A tryptophan sits on a strand of the target, beside a helix that mixes acidic and hydrophobic side chains. The target is DNA polymerase III subunit epsilon from Alphaproteobacteria, and the binder is a 121-residue nanobody, numbered sequentially rather than by an antibody scheme. All structures and binding outcomes here are computed predictions, untested by experiment.

Target sequence: MRRIALDTETTGLSPLNGHRIVEIGCVELDGNIPTGKEWHTYLNPERDVPEAAESVHGLSNNFLSDKPLFKDMSDELLLFLGNAELVIHNAKFDLGFLNHELKMINKPIIRMEKAIDTVILARKTIPGAAASLDALCKRFNIDLTKREKHGALLDAQLLAEVYLELTGGRQSSFQLAEEEKEKKRKSFKSNNIDLNKNNLEAKLNDQEIKEHEKLISKLKSAIWLK

Starting binder: QWQLVESGGGLVQAGGSLRLSCTASGFLLRDHNTGWYRQTAGNEREWVAFIVTDGSTSYADSVEGRFTISRDNAKNTVYLQMNSLKPEDTAVYYCAALIQGPWESNARIYWGQGTPVTVSS

This is the structural model for those sequences.
């Protein structure tokens, strides 16, 4: 089953207060296993970025001023997403923003039933444990050293790792299966980058070309198996 | 190098049918999320249908039940079967594929040239 781990960065906490998306990161999963396909963009929010938001994600007004608008990237996003289930940490936040942006441009919204909320999943899987992305990464020994600022692609990657642990960790296969059955049957109501442009140019050296070729090879291998 | 070529457009009476084709060269369509979009004069392109690499499909509300997207991997072609056509389906239809180029950090949409469809009343 195709899933997308998704994270956003924003100018603030609520789209209803005029806040906008500044970054989207997506990581494709086949079941709970990353495929190596990712999608990422910065966005010009068409408003000032408050200092509080910049302190979190590191994305300045100047940096964002020449980035595409949401409307310019929306078709690429939606084609990437397709009809995949979305794996989102605190799904109401990110879908709230996405859907507000979509509504502003007269496009269909993404239904909440498409979302697997990893906060909710963590609470069920590890009752009583802290369920923040940081806490879960620490719990699962997932490397956080690159996370000085919140970046949507980094956080989506971290989220994918967390999701893997939550669905395939130390729980027995029997327990996991029973939880999945319960979810299906109950019909729940119906679920770290501002310098990356410079890094991207640097990453197009021989090493980066080699990694790119490895990715293509993996994709080609998957094709031949289908 | 990479190319998408649409065909099958034309003039059809309301209630009729057309099948649009989109053939790719330079890459395999089965590796890429692919869609059909349409555009009327003076308006932005609008989404019509997706087919994902896993074969799952999705449709805009305005066409669901009338249009069917499908993929023939042997022919490297995506189809849009359009039934029960209405005058409001009149548009230029574009094939789109989401492809990551060798020098790009992100996948991007690559568009075909479009094929015009006119539905007369």
């Amino acid at each position: 089953m195709r899933r997308i781990a998704l994270d956003t960065e924003t100018t603030g906490l609520s789209p209803l207060n005029g806040h906008r998306i500044v970054e989207i990161g997506c990581v494709e999963l086949d079941g709970n296993i990353p495929t190596g396909k990712e999608w990422h963009t910065y966005l010009n929010p068409e408003r000032d970025v408050p200092e509080a938001a910049e302190s979190v994600h590191g994305l300045s007004n100047n940096f964002l001023s020449d980035k595409p608008l949401f409307k310019d990237m929306s078709d690429e996003l939606l084609l990437f997403l397709g009809n995949a289930e979305l794996v989102i940490h605190n799904a109401k936040f990110d879908l709230g923003f996405l859907n507000h942006e979509l509504k502003m441009i007269n496009k269909p919204i993404i239904r909440m039933e498409k979302a697997i909320d990893t906060v909710i999943l963590a609470r069920k899987t590890i009752p009583g444990a802290a369920a923040s992305l940081d806490a879960l990464c620490k719990r699962f020994n997932i490397d956080l050293t690159k996370r000085e600022k919140h970046g949507a692609l980094l956080d989506a990657q971290l989220l994918a790792e967390v999701y893997l642990e939550l669905t395939g960790g130390r729980q027995s296969s029997f327990q996991l299966a029973e939880e999945e059955k319960e979810k299906k049957r109950k019909s729940f109501k119906s679920n770290n980058i501002d310098l990356n442009k410079n890094n991207l140019e640097a990453k197009l050296n021989d090493q980066e070309i080699k990694e790119h070729e490895k990715l293509i090879s993996k994709l080609k291998s998957a094709i031949w198996l289908k | 190098q990479w190319q998408l070529v649409e065909s099958g457009g034309g003039l059809v009476q309301a209630g009729g049918s057309l099948r649009l084709s989109c053939t790719a060269s330079g890459f395999l369509l089965r590796d890429h999320n692919t869609g059909w979009y349409r555009q009327t004069a003076g308006n932005e392109r609008e989404w019509v249908a997706f087919i994902v690499t896993d074969g799952s499909t999705s449709y805009a509300d305005s066409v669901e039940g009338r249009f069917t997207i499908s993929r023939d991997n042997a022919k490297n072609t995506v189809y849009l079967q359009m039934n029960s056509l209405k005058p409001e389906d009149t548009a230029v239809y574009y094939c789109a594929a989401l492809i990551q180029g060798p020098w790009e950090s992100n996948a991007r949409i690559y568009w075909g040239q479009g094929t015009p469809v006119t539905v007369s009343s």

## Variant 1: positions 106 and 107

The starting binder takes two CDR3 mutations, N to S at position 106 and A to P at position 107. N106 rests against target W39 and H40 and hydrogen-bonds to the H40 backbone, while A107 only grazes target W39 and E76.

For this variant, we'd expect stronger binding, and it becomes the current lead. The pose shifts: S106 keeps the hydrogen bond, and P107 packs against target W39 and bonds to it through its own backbone. Proline may brace the loop against the indole ring, though neither mutation is tested alone.

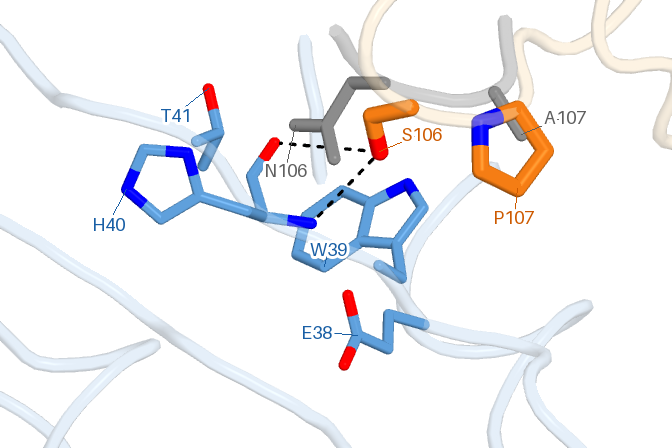
N to S at position 106 and A to P at position 107 near target E38, W39, H40 and T41, with old side chains gray, new ones orange and target residues blue. Only one of the repeated predictions is pictured each time, with dashes for its possible hydrogen bonds; some don't hold up in repeat predictions, and the text doesn't count them.

## Variant 2: positions 53 and 98

T to I at position 53 (CDR2) accompanies L to F at position 98 (CDR3). T53 brushes target K37, and L98 nestles against E76, L79 and F80 on the target helix.

The thing to know about this pair is that it greatly weakens the predicted interaction. No reliable pose emerges. Phenylalanine may be too bulky for the helix surface, but position 53 could also contribute.

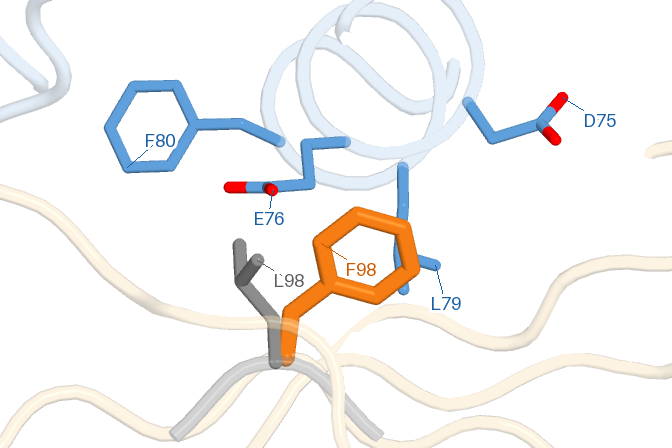
L to F at position 98, overlaid on the lead's pose, with target D75, E76, L79 and F80.

## Variant 3: position 29

The mutation is L to F at position 29, a CDR1 residue with no lasting target contact.

Introduced into this binder, it is a predicted improvement and is carried forward. F29 makes no stable contact either, but the pose shifts and binder S106 now packs against target W39. The effect may be indirect, through the shape of CDR1.

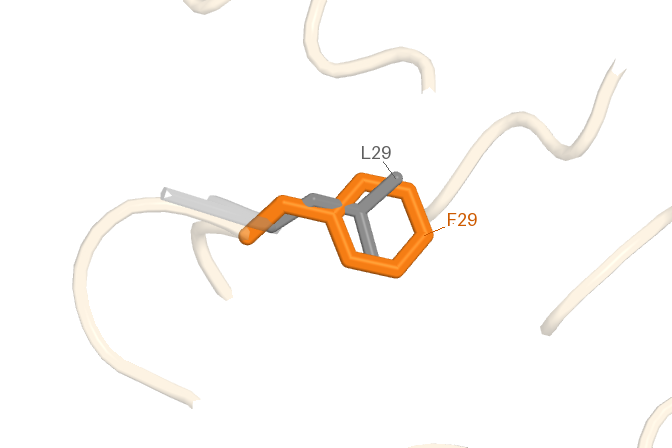
L to F at position 29, with no target residue close enough to draw.

## Variant 4: position 98

L to K at position 98 replaces the leucine lying against target E76, L79 and F80.

With lysine installed, the binder is predicted to be far inferior, and its placement becomes uncertain. Although lysine could in principle pair with target E76, burying its charge beside L79 and F80 probably costs too much.

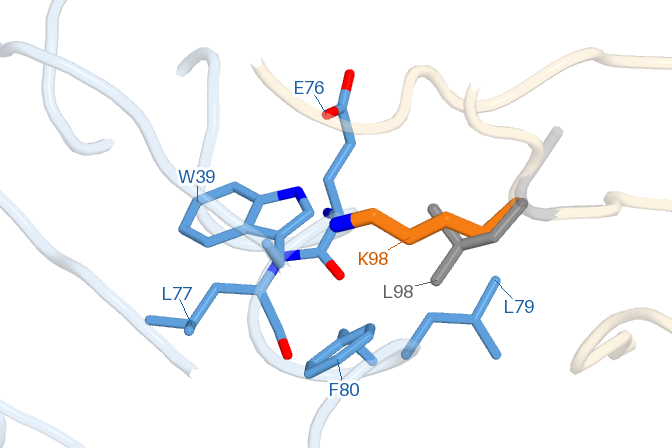
L to K at position 98, overlaid on the lead's pose, with target W39, E76, L77, L79 and F80.

## Variant 5: position 107

P to Y at position 107 changes the residue that meets target W39 through packing and a backbone hydrogen bond.

Relative to the current lead, this is predicted to be highly detrimental. Y107 keeps that bond, leans on target K37 and pairs backbones with target E38, while binder Y37 bonds to the target D75 backbone. However, position 107 stops packing on W39, and binder L98 loses target E76. The added hydrogen bonds apparently cannot replace proline's fit and rigidity.

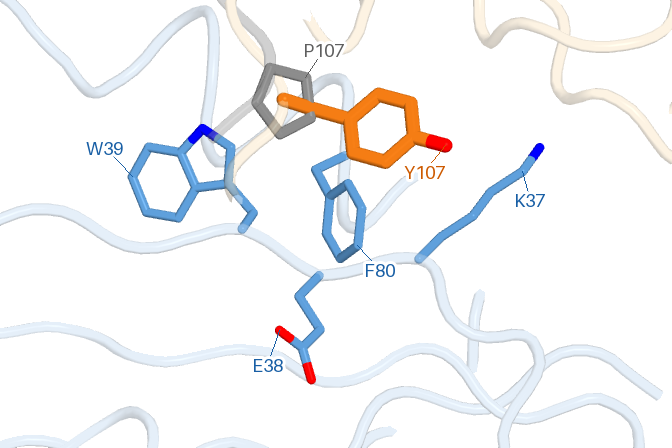
P to Y at position 107, with target K37, E38, W39 and F80.

## Variant 6: positions 30 and 52

R to K at position 30 comes with V to A at position 52. R30 in CDR1 has no consistent partner, while V52 in CDR2 sits against target R2.

We'd expect this variant to bind much more weakly than the current lead. The pose moves, and neither new residue holds a target contact. Alanine is probably too short to reach R2, though the change at position 30 may share the blame.

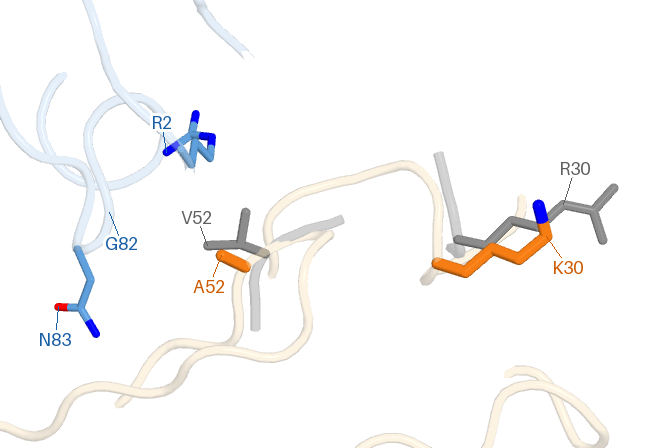
V to A at position 52 and R to K at position 30, with target R2, G82 and N83.

## Variant 7: position 33

Next is N to R at position 33, in CDR1. N33 hydrogen-bonds to the backbone of target L79 and F80 and packs against L79.

The point to note is that arginine sharply weakens the modelled interaction, leaving no dependable pose. A short amide suits a close approach to the target backbone, where a long, charged side chain likely cannot fit.

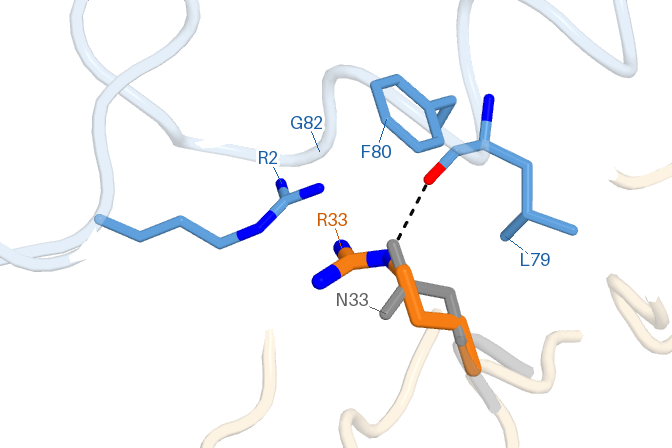
N to R at position 33, with target R2, L79, F80 and G82.

## Variant 8: position 33

N to W at position 33 puts an aromatic ring in place of the amide that bonds to target L79 and F80.

In this binder, tryptophan is a large predicted setback, and the complex cannot be placed with confidence. As with arginine, crowding and lost backbone hydrogen bonds are plausible causes.

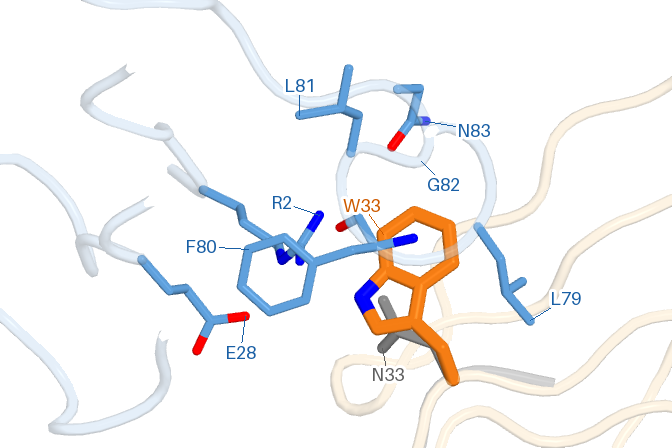
N to W at position 33, overlaid on the lead's pose, with target R2, E28, L79, F80, L81, G82 and N83.

## Variant 9: position 56

S to Y at position 56 alters a CDR2 serine that hydrogen-bonds to target N83.

With tyrosine in place, the binder is expected to prove much poorer. Y56 retains the bond, and both it and binder F50 pack against N83, while binder N33 loses its bond to the target F80 backbone. The ring may strain the neighboring interface, but these contacts do not clearly explain so large a drop.

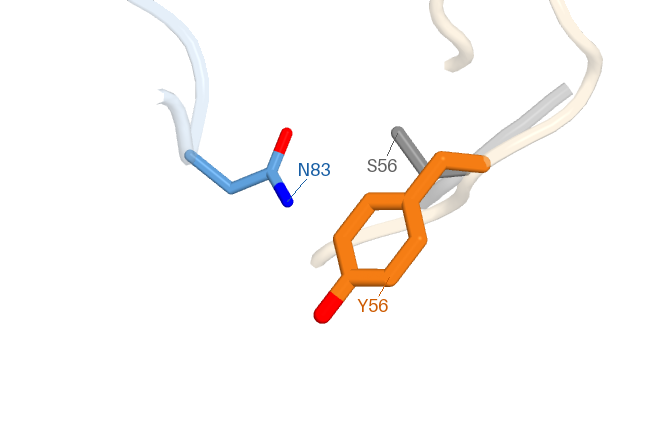
S to Y at position 56, with target N83.

## Variant 10: positions 52 and 98

This variant combines V to A at position 52 with L to A at position 98. V52 touches target R2, and L98 touches target E76, L79 and F80.

Against the current lead, the pair is predicted to be very damaging, and no convincing pose is found. Trimming both side chains probably strips out hydrophobic packing, although their separate shares are unknown.

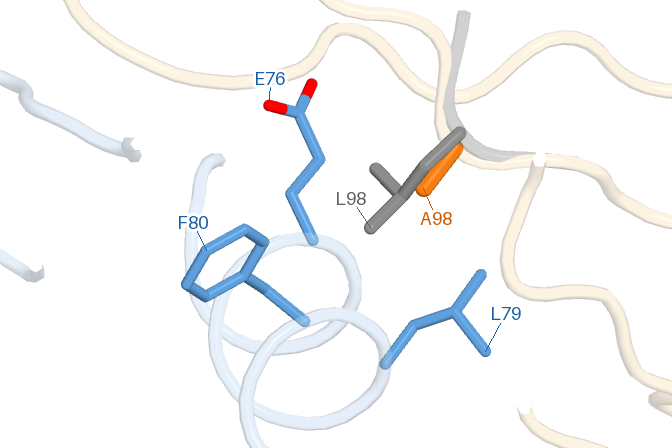
L to A at position 98, overlaid on the lead's pose, with target E76, L79 and F80.

## Variant 11: positions 108 and 109

CDR3 takes R to S at position 108 and I to K at position 109. R108 lies against target M73 and E76, forming a salt bridge with the latter. I109 covers target D75, E76 and L79, and its backbone bonds to E76.

Here we'd expect far weaker binding than the current lead's. The pose is unresolved. Losing the salt bridge, the branched hydrophobic side chain or both could be responsible.

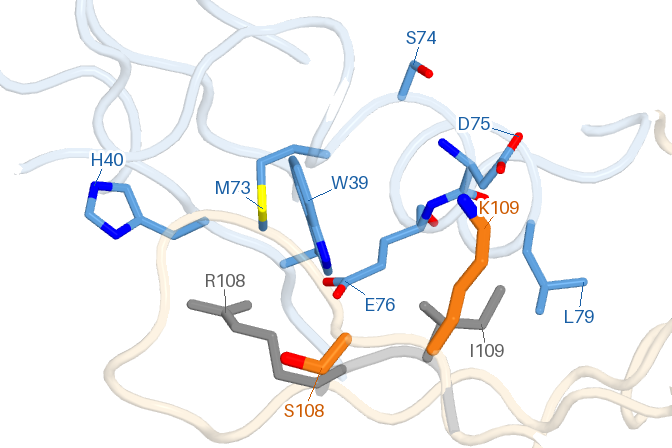
R to S at position 108 and I to K at position 109, overlaid on the lead's pose, with target W39, H40, M73, S74, D75, E76 and L79.

## Variant 12: position 31

D to Q at position 31 changes a CDR1 residue with a backbone hydrogen bond to target K37.

What matters about this mutation is that it severely weakens the predicted interaction, with no trustworthy pose. A backbone contact alone does not explain that. Aspartate may help shape CDR1 or complement the lysine's charge.

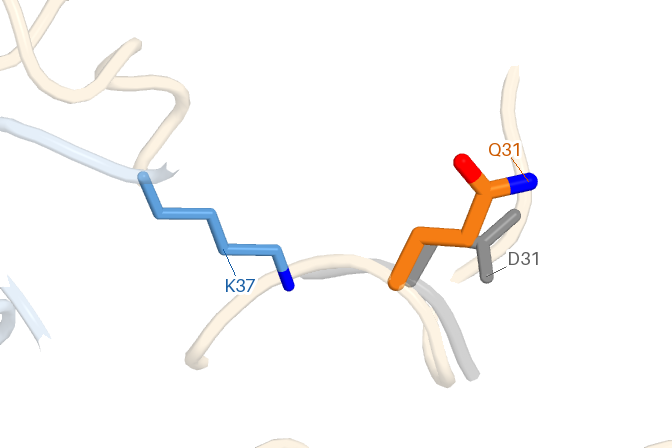
D to Q at position 31, overlaid on the lead's pose, with target K37.

## Variant 13: positions 58 and 106

S to N at position 58 (CDR2) is paired with S to T at position 106. S58 skims target N83, while S106 packs against target W39 and bonds to the H40 backbone.

Introduced together, they are a major setback for predicted binding. In a shifted pose, N58 settles against N83, and T106 keeps the hydrogen bond but loses the W39 packing. Threonine's branch close to the backbone may fit the strand poorly, or N58 may displace the binder.

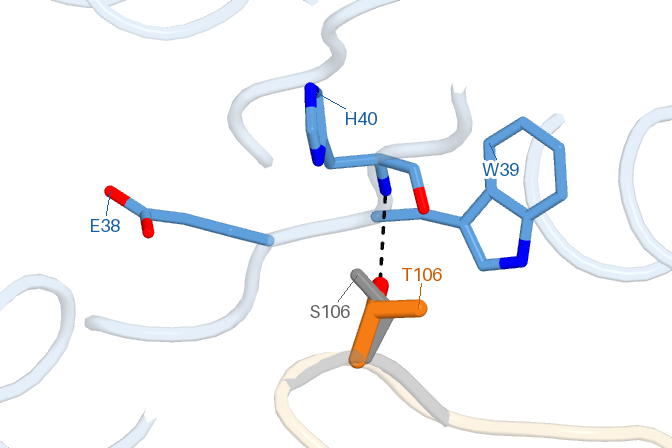
S to T at position 106, with the lead overlaid on the variant's pose, near target E38, W39 and H40.

## Variant 14: positions 58 and 106

The same serines change again, S to G at position 58 and S to Y at position 106. In the current lead, the first skims target N83 and the second engages target W39 and H40.

With both installed, the binder is predicted to be superior and becomes the current lead. Y106 gives up the hydrogen bond but spreads across target E38, W39, H40 and L153. G58 has no persistent contact, and binder F50 trades target L79 for N83. Broad aromatic packing is a plausible source of the gain, though glycine may also help by making room.

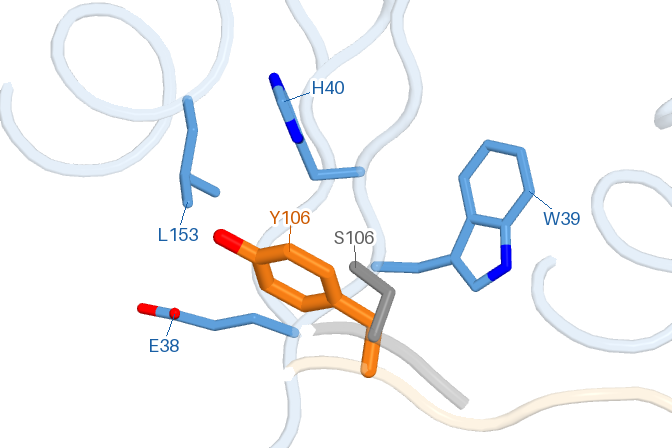
S to Y at position 106, with target E38, W39, H40 and L153.

## Variant 15: positions 54 and 109

D to E at position 54 (CDR2) joins I to R at position 109. D54 hardly reaches target R2, whereas I109 lies over target D75, E76 and L79 with a backbone bond to E76.

Relative to the current lead, the combination is expected to be strongly detrimental, and it yields no credible pose. As with lysine at 109, nearby target acids may not compensate for lost hydrophobic fit, but both variants carry a second mutation.

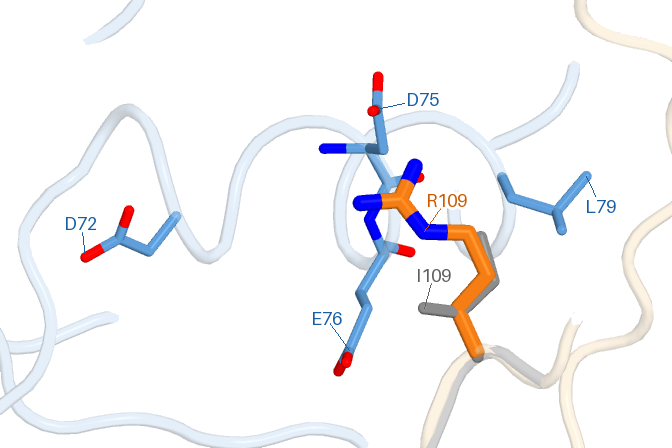
I to R at position 109, overlaid on the lead's pose, with target D72, D75, E76 and L79.

## Variant 16: position 103

W to G at position 103 removes a large CDR3 side chain that has no regular target contact.

For this variant, we'd expect stronger binding than the current lead's, and the mutation is kept. G103 also lacks a stable contact, but binder P107 now reaches target F80. A smaller, more flexible residue may let the loop settle closer.

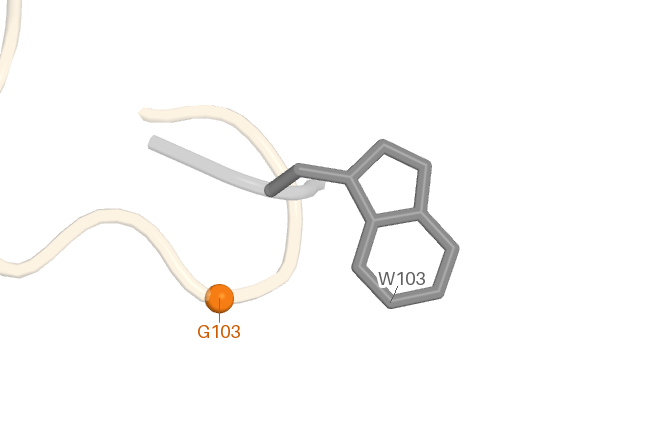
W to G at position 103, with no target residue close enough to draw.

## The resulting design

Variant 16 is the best overall, with predicted binding far better than the start's. It differs from the start by F29, G58, G103, Y106 and P107, and its interface is modelled with confidence.

Final binder: QWQLVESGGGLVQAGGSLRLSCTASGFLFRDHNTGWYRQTAGNEREWVAFIVTDGSTGYADSVEGRFTISRDNAKNTVYLQMNSLKPEDTAVYYCAALIQGPGESYPRIYWGQGTPVTVSS

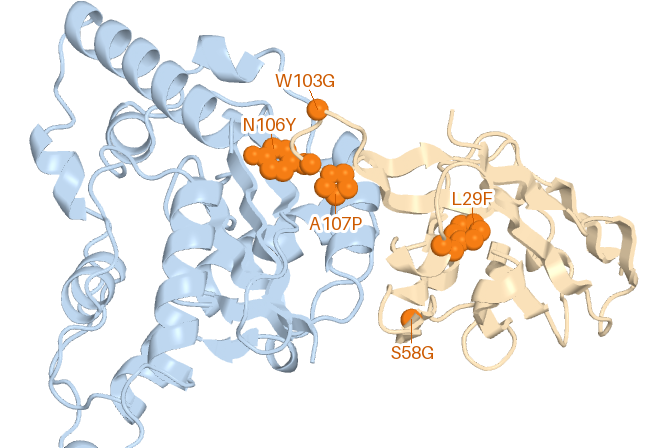
The final complex, with the target pale blue, the binder pale orange and side chains that differ from the start as orange spheres.

## What this target wants

On the target helix around E76, L79 and F80, the predictions favor medium-sized aliphatic side chains, binder L98 and I109. Beside them, binder R108 supplies a positive charge for target E76, binder Y37 packs on target D75, and the compact amide of binder N33 bonds to the target backbone. Around target W39, they favor an aromatic ring followed by proline, binder Y106 and P107.

At the edges, they favor keeping binder D31 by target K37, hydrophobic F50 by target G82 and N83, V52 against target R2, and a small, polar S56 at target N83. Binder F29 and G103 appear to help indirectly, so loop residues outside the contact surface also deserve attention.

The predictions argue against bulky residues at binder positions 33, 56 and 107, lysine at 98 and glutamine at 31. Paired mutations also caution, less directly, against resizing L98, trimming V52, threonine at 106, removing R108 or placing a positive charge at 109.